The target is a bacterial DUF6922 domain-containing protein: MQLSNTAFWDVDMAKMDEDQHADFIIARVFQYGLMSDIKAVIKHYDAQTINQALKNYRGLNRQTVNFAKVLGYL

The starting antibody Fv, numbered sequentially along each chain, is: VH: DVHLQESGPGLVKPSQSLSLTCYVTGYSITRSYQWTWIRQFPGNKLEWMGYISYDGSTNYNPSLKNRISITRDTSKNQFFLKLNSVTAEDTASYYCAAGDYNIPIALEYWGQGTTLTVSS VL: QIVLTQSPAIMSASPGEKVTLTCSASSTIRRDILYWYQQKPGSSPKLWIYSTSNLASGVPARFSGSGSGTSYSLTISSLEAEDGASYFCHQGGSYPYTFGGGTKLEIK

Backbone model:
């Protein structure tokens, strides 16, 4: 999975693990990522994984919640 | 749940190094978060100094990057600040702090602070 | 780096008044990643508002945050005596992460 650094300005992306940090990656990309990053996450993770990540993310803004609801993840 | 407590010498002479310890309880410093040093000058101005992340990576304020070192001892659940070549301008209250990656850079947990004076 | 300006440095108001504290940025703050901290004398800062408009846990509903781009504010709809403190803005969108100089809110 190839992601821009747009949602990850404060972390070392080389140390991110797609499985171990899935919730973090999904929530950050949905809130702060480019549309291309969102598409990459949707392609890589199944809908249940995305739903769980977004339900557990503290501080998710209203625009992101509404976007995720339109897509059927919330 | 997360508790932080600073400890240090209180007084350091000019041109020497200051060294501070942050004792962390209730949460492992390798589990998550950015383990951060903040200082507050006389007159209340706050400065972000830098952090060591749960994975051991560091990020420093460029105004300090030639003098600052942030390290940790994971077996003791502690992280450290070293600031070299101090002057009177480094006199401040020093805080260790941490925040959840889910609220990027925000500092939800703070120690009580320790005052460090640079004087002859 | 982004400079955050809070003016005035000291503000006085009476209980029941509406108070607005401002934070101006020298350039656009990425994704409105702007935080507010409350600090009372002798205490460390407390996270008060995160991501421009979200109240931290335990913060009274009379507080609100707003803004975008380079202009942000913290509003207290009806001031209470316990709200006397210093308030600092803080940006987390662009390295290095900077604080405003603070506004001390004094209760008359």

Nothing here was measured: all structures and binding effects are computed predictions.

Is the mutant with VH S57T and VL R31F predicted to be a weaker or stronger partner for the target? Stronger, and it becomes the incumbent. In CDR-H2, S57 only grazes target D12 and K15, whereas T57 hydrogen-bonds to K15. In CDR-L1, F31 gives up arginine's hydrogen bonds to the backbone of target Q31 and Y32 but packs against both W9 and Y32, plausible partners for an aromatic ring. This pairing cannot separate the two contributions.

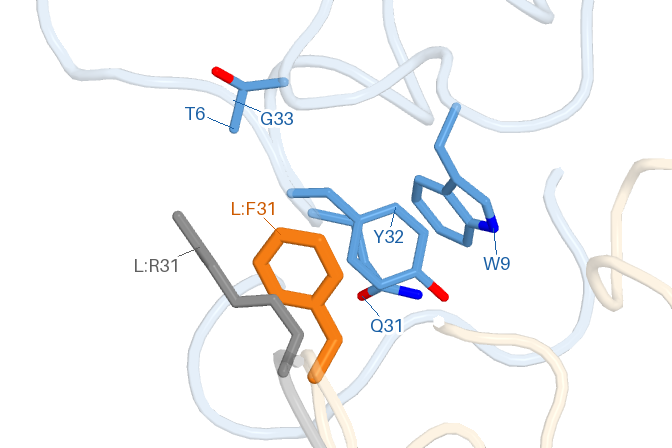
VL R31F near target W9, Q31 and Y32, with the old side chain gray, the new one orange and target residues blue. Throughout, dashed lines are the polar contacts of just the one model drawn; the description keeps to bonds found in a majority of the models.

True or false: VL G93K changes predicted binding very little. False; it deteriorates sharply, leaving no reliable pose. G93, in CDR-L3, only brushes target W9, so its contacts do not explain the loss.

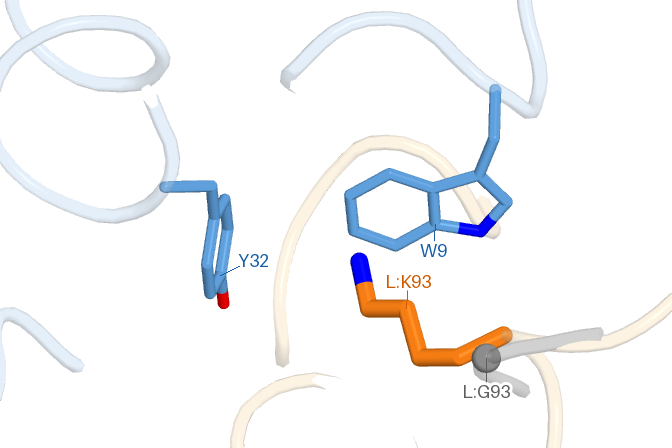
VL G93K overlaid on the earlier pose, near target W9 and Y32.

What is the predicted outcome of VL G92R? A large reduction, with no dependable pose. The backbone of G92 hydrogen-bonds to target W9, and arginine may disturb the loop shape that allows this bond.

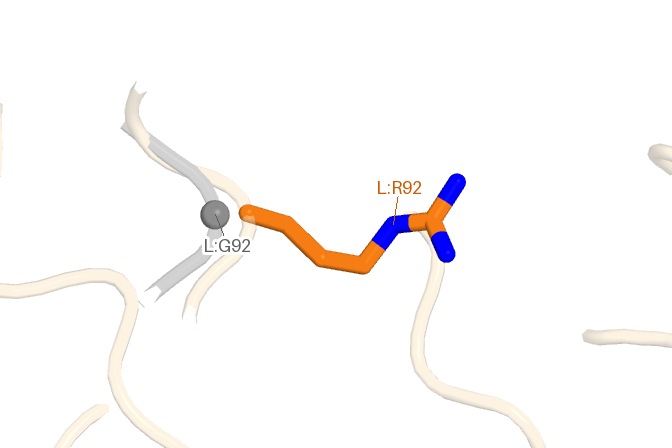
VL G92R, with no target residue close enough to be drawn.

Is VH Y101N with VL R30V predicted to be enhancing, neutral or detrimental? Severely detrimental; the complex cannot be placed with confidence. Y101, in CDR-H3, packs against target V11 and F24 and makes a backbone hydrogen bond to R28, while VL R30 only skims target T6 and W9. Losing the ring is the likelier cause, though neither substitution is isolated.

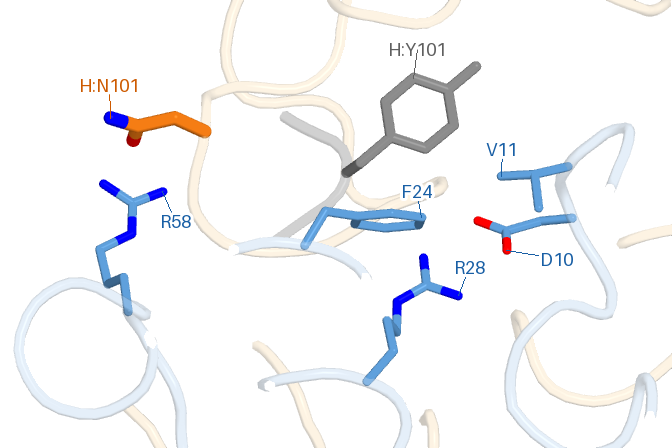
VH Y101N overlaid on the earlier pose, near target V11, F24 and R28.

Does VH P104K make a weaker or stronger partner in the prediction? Much weaker, with no convincing pose. This CDR-H3 proline nestles against target W9, R28 and Y32. Lysine probably sacrifices its compact fit and rigidity while bringing positive charge toward R28.

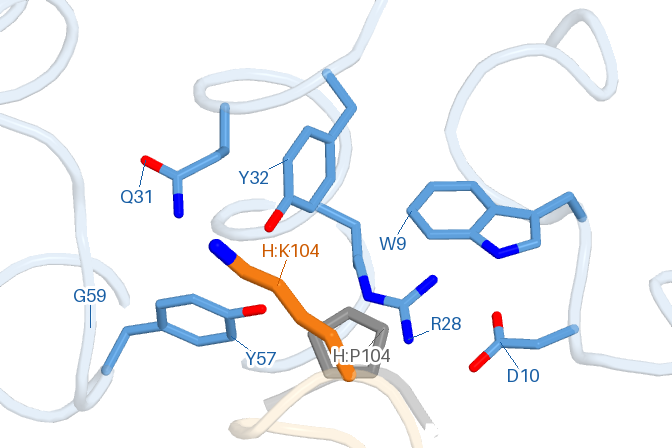
VH P104K overlaid on the earlier pose, near target W9, R28 and Y32.

True or false: VH N102R hardly alters predicted binding. False; it improves, and the substitution is kept. N102 packs against target Y57, while arginine reaches both Y57 and R58. The broader packing apparently outweighs having two positive charges close together.

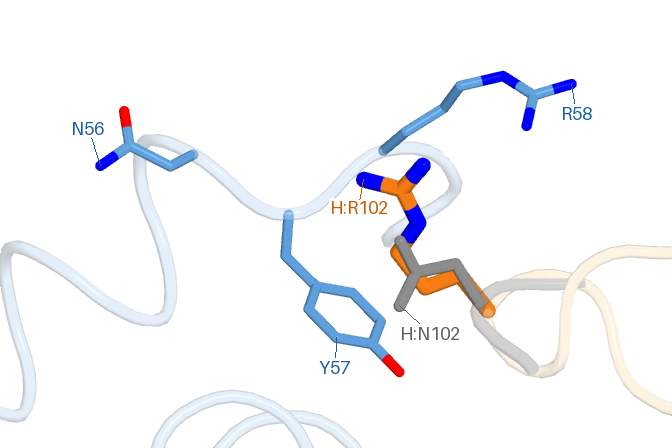
VH N102R near target Y57 and R58.

What does VH R102E do to predicted binding? It reduces it greatly, and no trustworthy pose remains. Glutamate might seem a natural partner for target R58, but arginine's packing against Y57 and R58 appears to matter more than charge matching here.

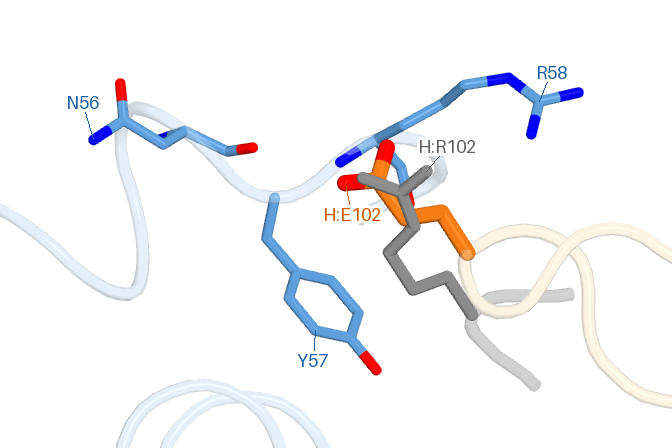
VH R102E overlaid on the earlier pose, near target Y57 and R58.

How would you classify the predicted effect of VL G93M: enhancing, neutral or detrimental? Strongly detrimental, without a settled pose. Methionine could in principle build on glycine's faint contact with target W9, and the contacts do not reveal why it fares badly.

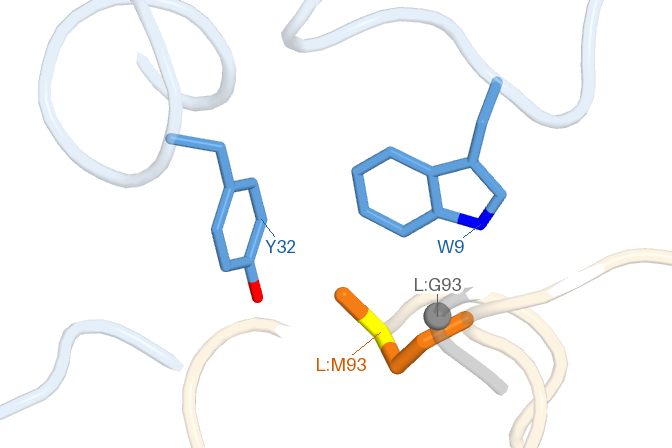
VL G93M near target W9 and Y32.

Is the VH Y101E mutant expected to bind more weakly or more strongly? Far more weakly; its placement is uncertain. The incumbent's Y101 packs against target V11 and bonds through its backbone to R28. A small, charged side chain is probably a poor replacement for a ring on this nonpolar patch.

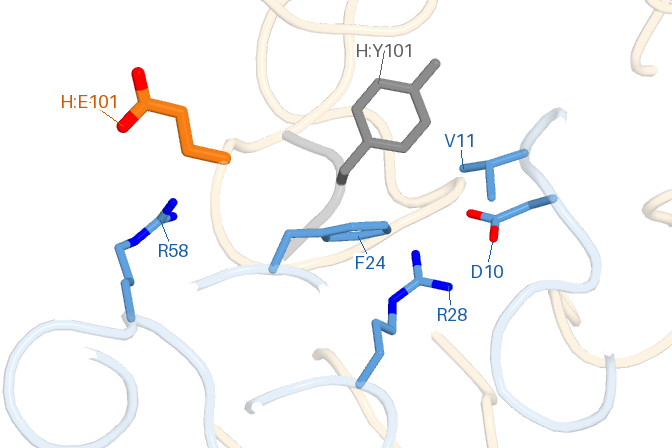
VH Y101E overlaid on the earlier pose, near target V11, F24 and R28.

True or false: VH R102W leaves predicted binding nearly unchanged. False; it deteriorates. Tryptophan still packs against target Y57 and adds a backbone hydrogen bond to it, but no longer packs against R58. VH Y101 also loses target V11, suggesting that the bulky ring shifts the loop.

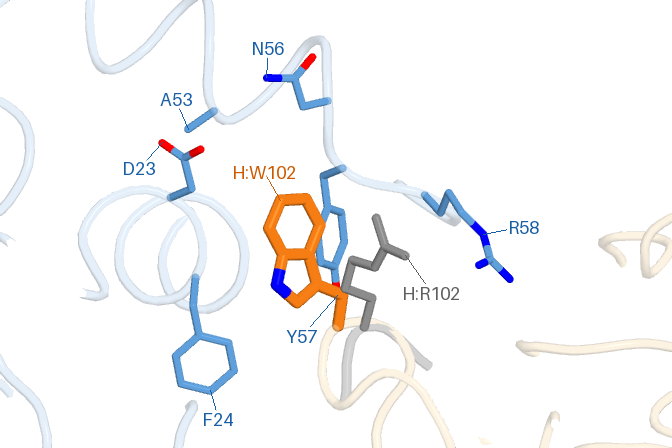
VH R102W near target Y57 and R58.

What is the predicted outcome of VH E108D with VL I33L? An improvement, and both are carried forward. The shorter CDR-H3 acid keeps the salt bridge to target R58, while L33 in CDR-L1 retains target W9 but loses Y32. Elsewhere, VH I103 gains packing against target R58 and G59, and VH T57 against D12, while VL R30 loses W9. The interface may settle more snugly, but neither substitution can take sole credit.

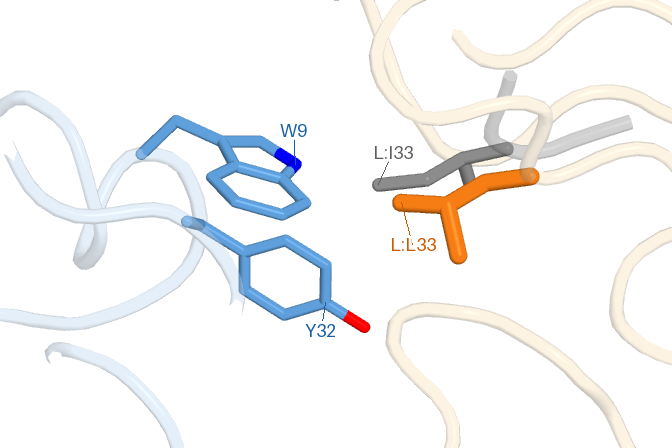
VL I33L near target W9 and Y32.

Is the modelled effect of VH R102P with VL L33E enhancing, neutral or detrimental? Heavily detrimental, with no credible pose. Proline removes the long side chain lying against target Y57 and R58 and constrains the backbone. Glutamate puts a charge where leucine meets target W9. Either could be responsible.

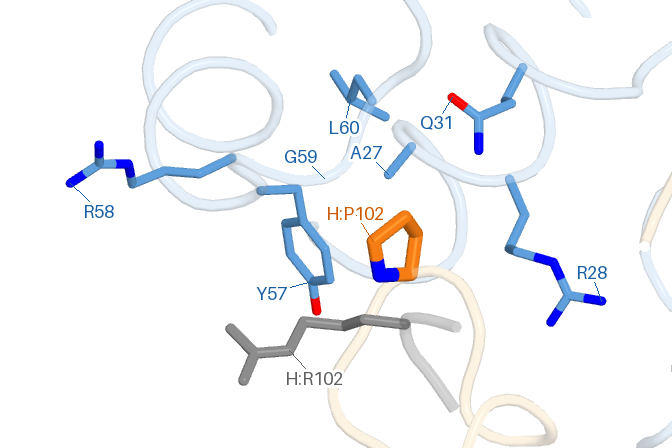
VH R102P near target Y57, R58 and G59.

Is VH D55G predicted to give a weaker or stronger partner? A much weaker one. D55, in CDR-H2, packs against target K15 and makes a backbone hydrogen bond to it, whereas glycine scarcely reaches it. VH I103 also loses target G59. The aspartate may steady the loop as well as complement the lysine's charge.

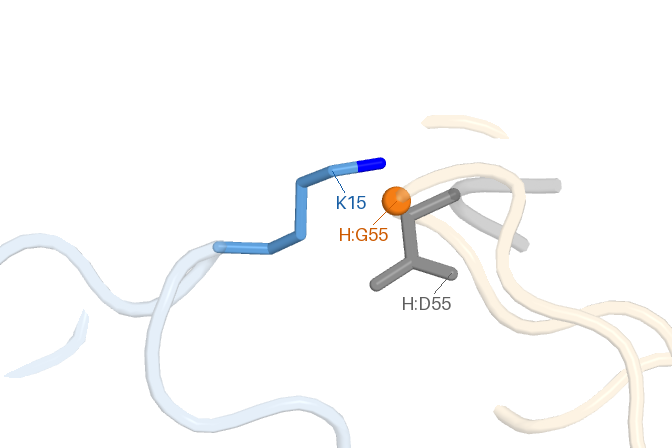
VH D55G near target K15.

True or false: on the current incumbent, VL G93K changes predicted binding very little. False; it improves, and the substitution is kept. Lysine packs against target W9, which glycine only brushes, although VL F31 loses W9 and VL R30 loses its hydrogen bond to the backbone of target T6. The same substitution fares badly earlier, so its value may depend on the intervening VH N102R, VH E108D and VL I33L.

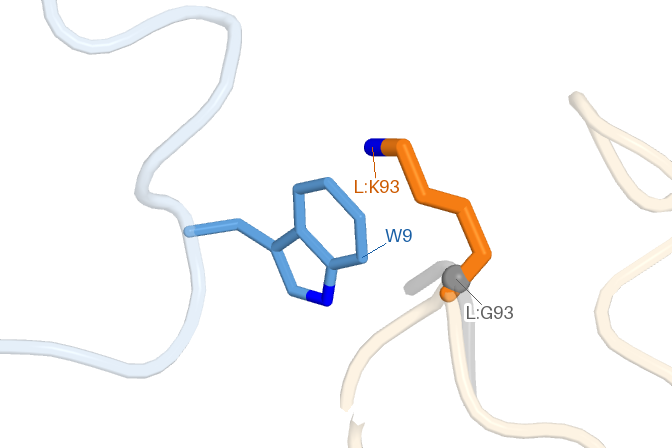
VL G93K near target W9.

What binding outcome is predicted for VH D108R? A steep reduction, with no reliable pose. D108 forms a salt bridge with target R58, and reversing the charge presumably turns that attraction into repulsion.

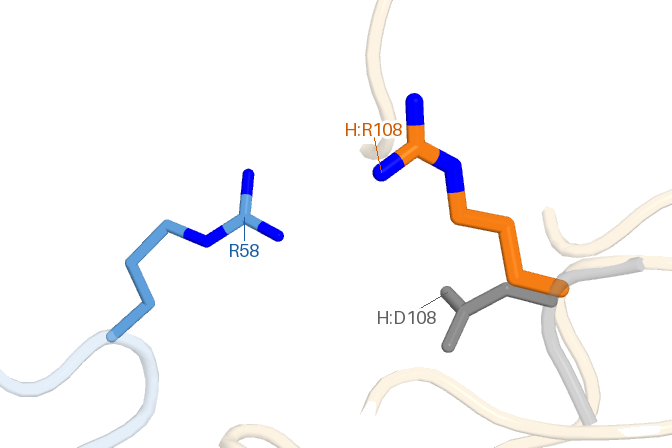
VH D108R near target R58.

Would you classify VL K93Y as enhancing, neutral or detrimental to predicted affinity? Very detrimental; the pose becomes uncertain. Lysine's slender, flexible chain lies against target W9, where a rigid ring may not fit. Size alone cannot explain this position, given the earlier results for methionine and lysine.

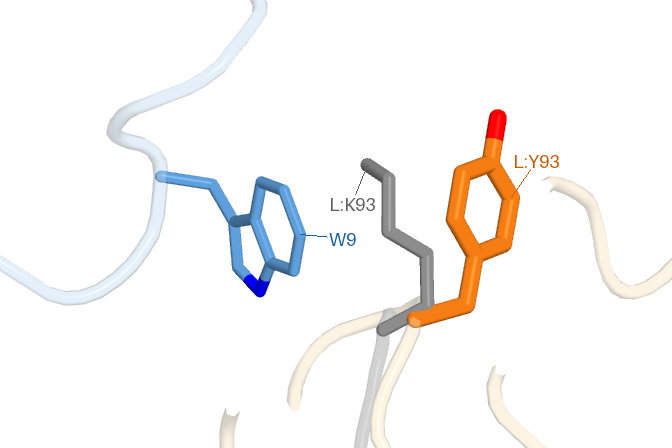
VL K93Y near target W9.

Is the VH T57S mutant a weaker or stronger partner in the prediction? Apparently neither, so the incumbent keeps T57. Serine gives up the packing against target D12 and the hydrogen bond to K15 at little cost. This suggests that VL R31F drives the first mutant's gain, although the background now differs.

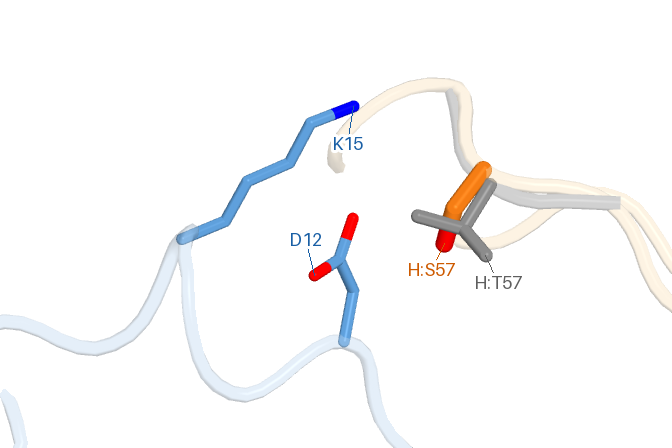
VH T57S near target D12 and K15.

True or false: VH D100E with VH I103V makes little difference to predicted binding. False; it deteriorates greatly. E100 keeps the salt bridge to target R58, but valine only grazes Y57 and R58, where isoleucine packs against R58 and G59. VH R102 gains a backbone hydrogen bond to target Y57 but loses R58, and VH Y101 loses V11. Together, these conservative substitutions seem to unsettle CDR-H3, though their shares are unknown.

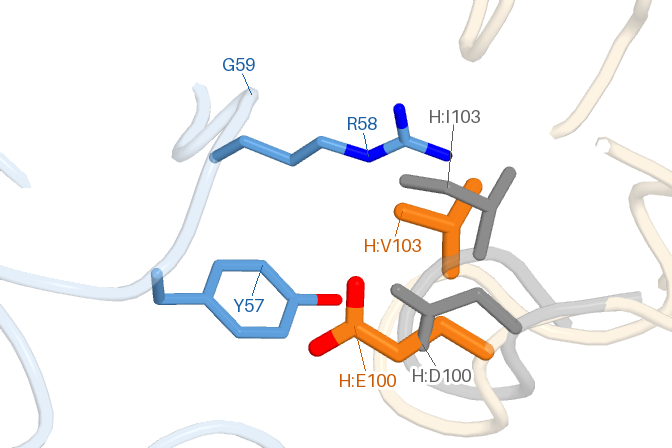
VH I103V and D100E near target Y57, R58 and G59.

The best design carries VH S57T, N102R and E108D with VL R31F, I33L and G93K. It is predicted to bind far better than the starting Fv, with a confidently modelled interface: VH: DVHLQESGPGLVKPSQSLSLTCYVTGYSITRSYQWTWIRQFPGNKLEWMGYISYDGTTNYNPSLKNRISITRDTSKNQFFLKLNSVTAEDTASYYCAAGDYRIPIALDYWGQGTTLTVSS VL: QIVLTQSPAIMSASPGEKVTLTCSASSTIRFDLLYWYQQKPGSSPKLWIYSTSNLASGVPARFSGSGSGTSYSLTISSLEAEDGASYFCHQGKSYPYTFGGGTKLEIK

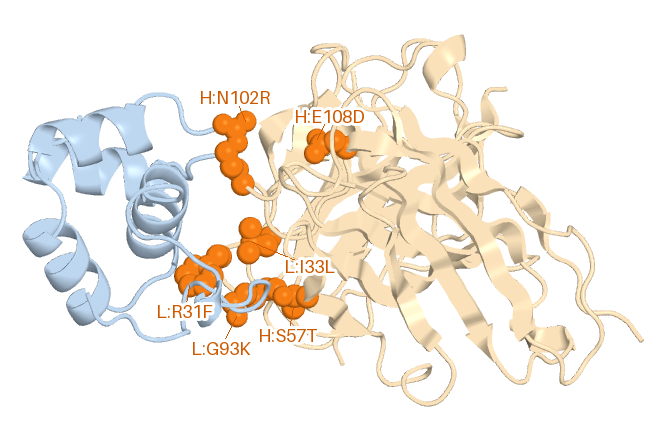
The whole final complex, with the target pale blue, the binder pale orange and side chains that differ from the start as orange spheres.

The predictions favor a binder that surrounds two patches of this target. At target W9 and Y32, they favor a compact VH P104, nonpolar VL F31 and L33, and aromatic VL Y97, with glycine at VL 92 for the backbone bond to W9. Lysine at VL 93 helps only in the later background. Around target Y57, R58 and G59, they favor the acids VH D100 and D108 for salt bridges to R58, with VH R102 and I103 supplying packing.

The favored design also keeps aromatic VH Y101 against target V11 and F24, VH D55 against K15, and hydrogen bonds from VH Q34 and Y51 to the backbone of D10. VH 57 accepts serine or threonine.

The predictions argue against an acid at VH 101 or 102, a positive charge at VH 104 or 108, glycine at VH 55, arginine at VL 92, tryptophan at VH 102, and methionine or tyrosine at VL 93. Even conservative changes in CDR-H3 deserve caution when they loosen its packing.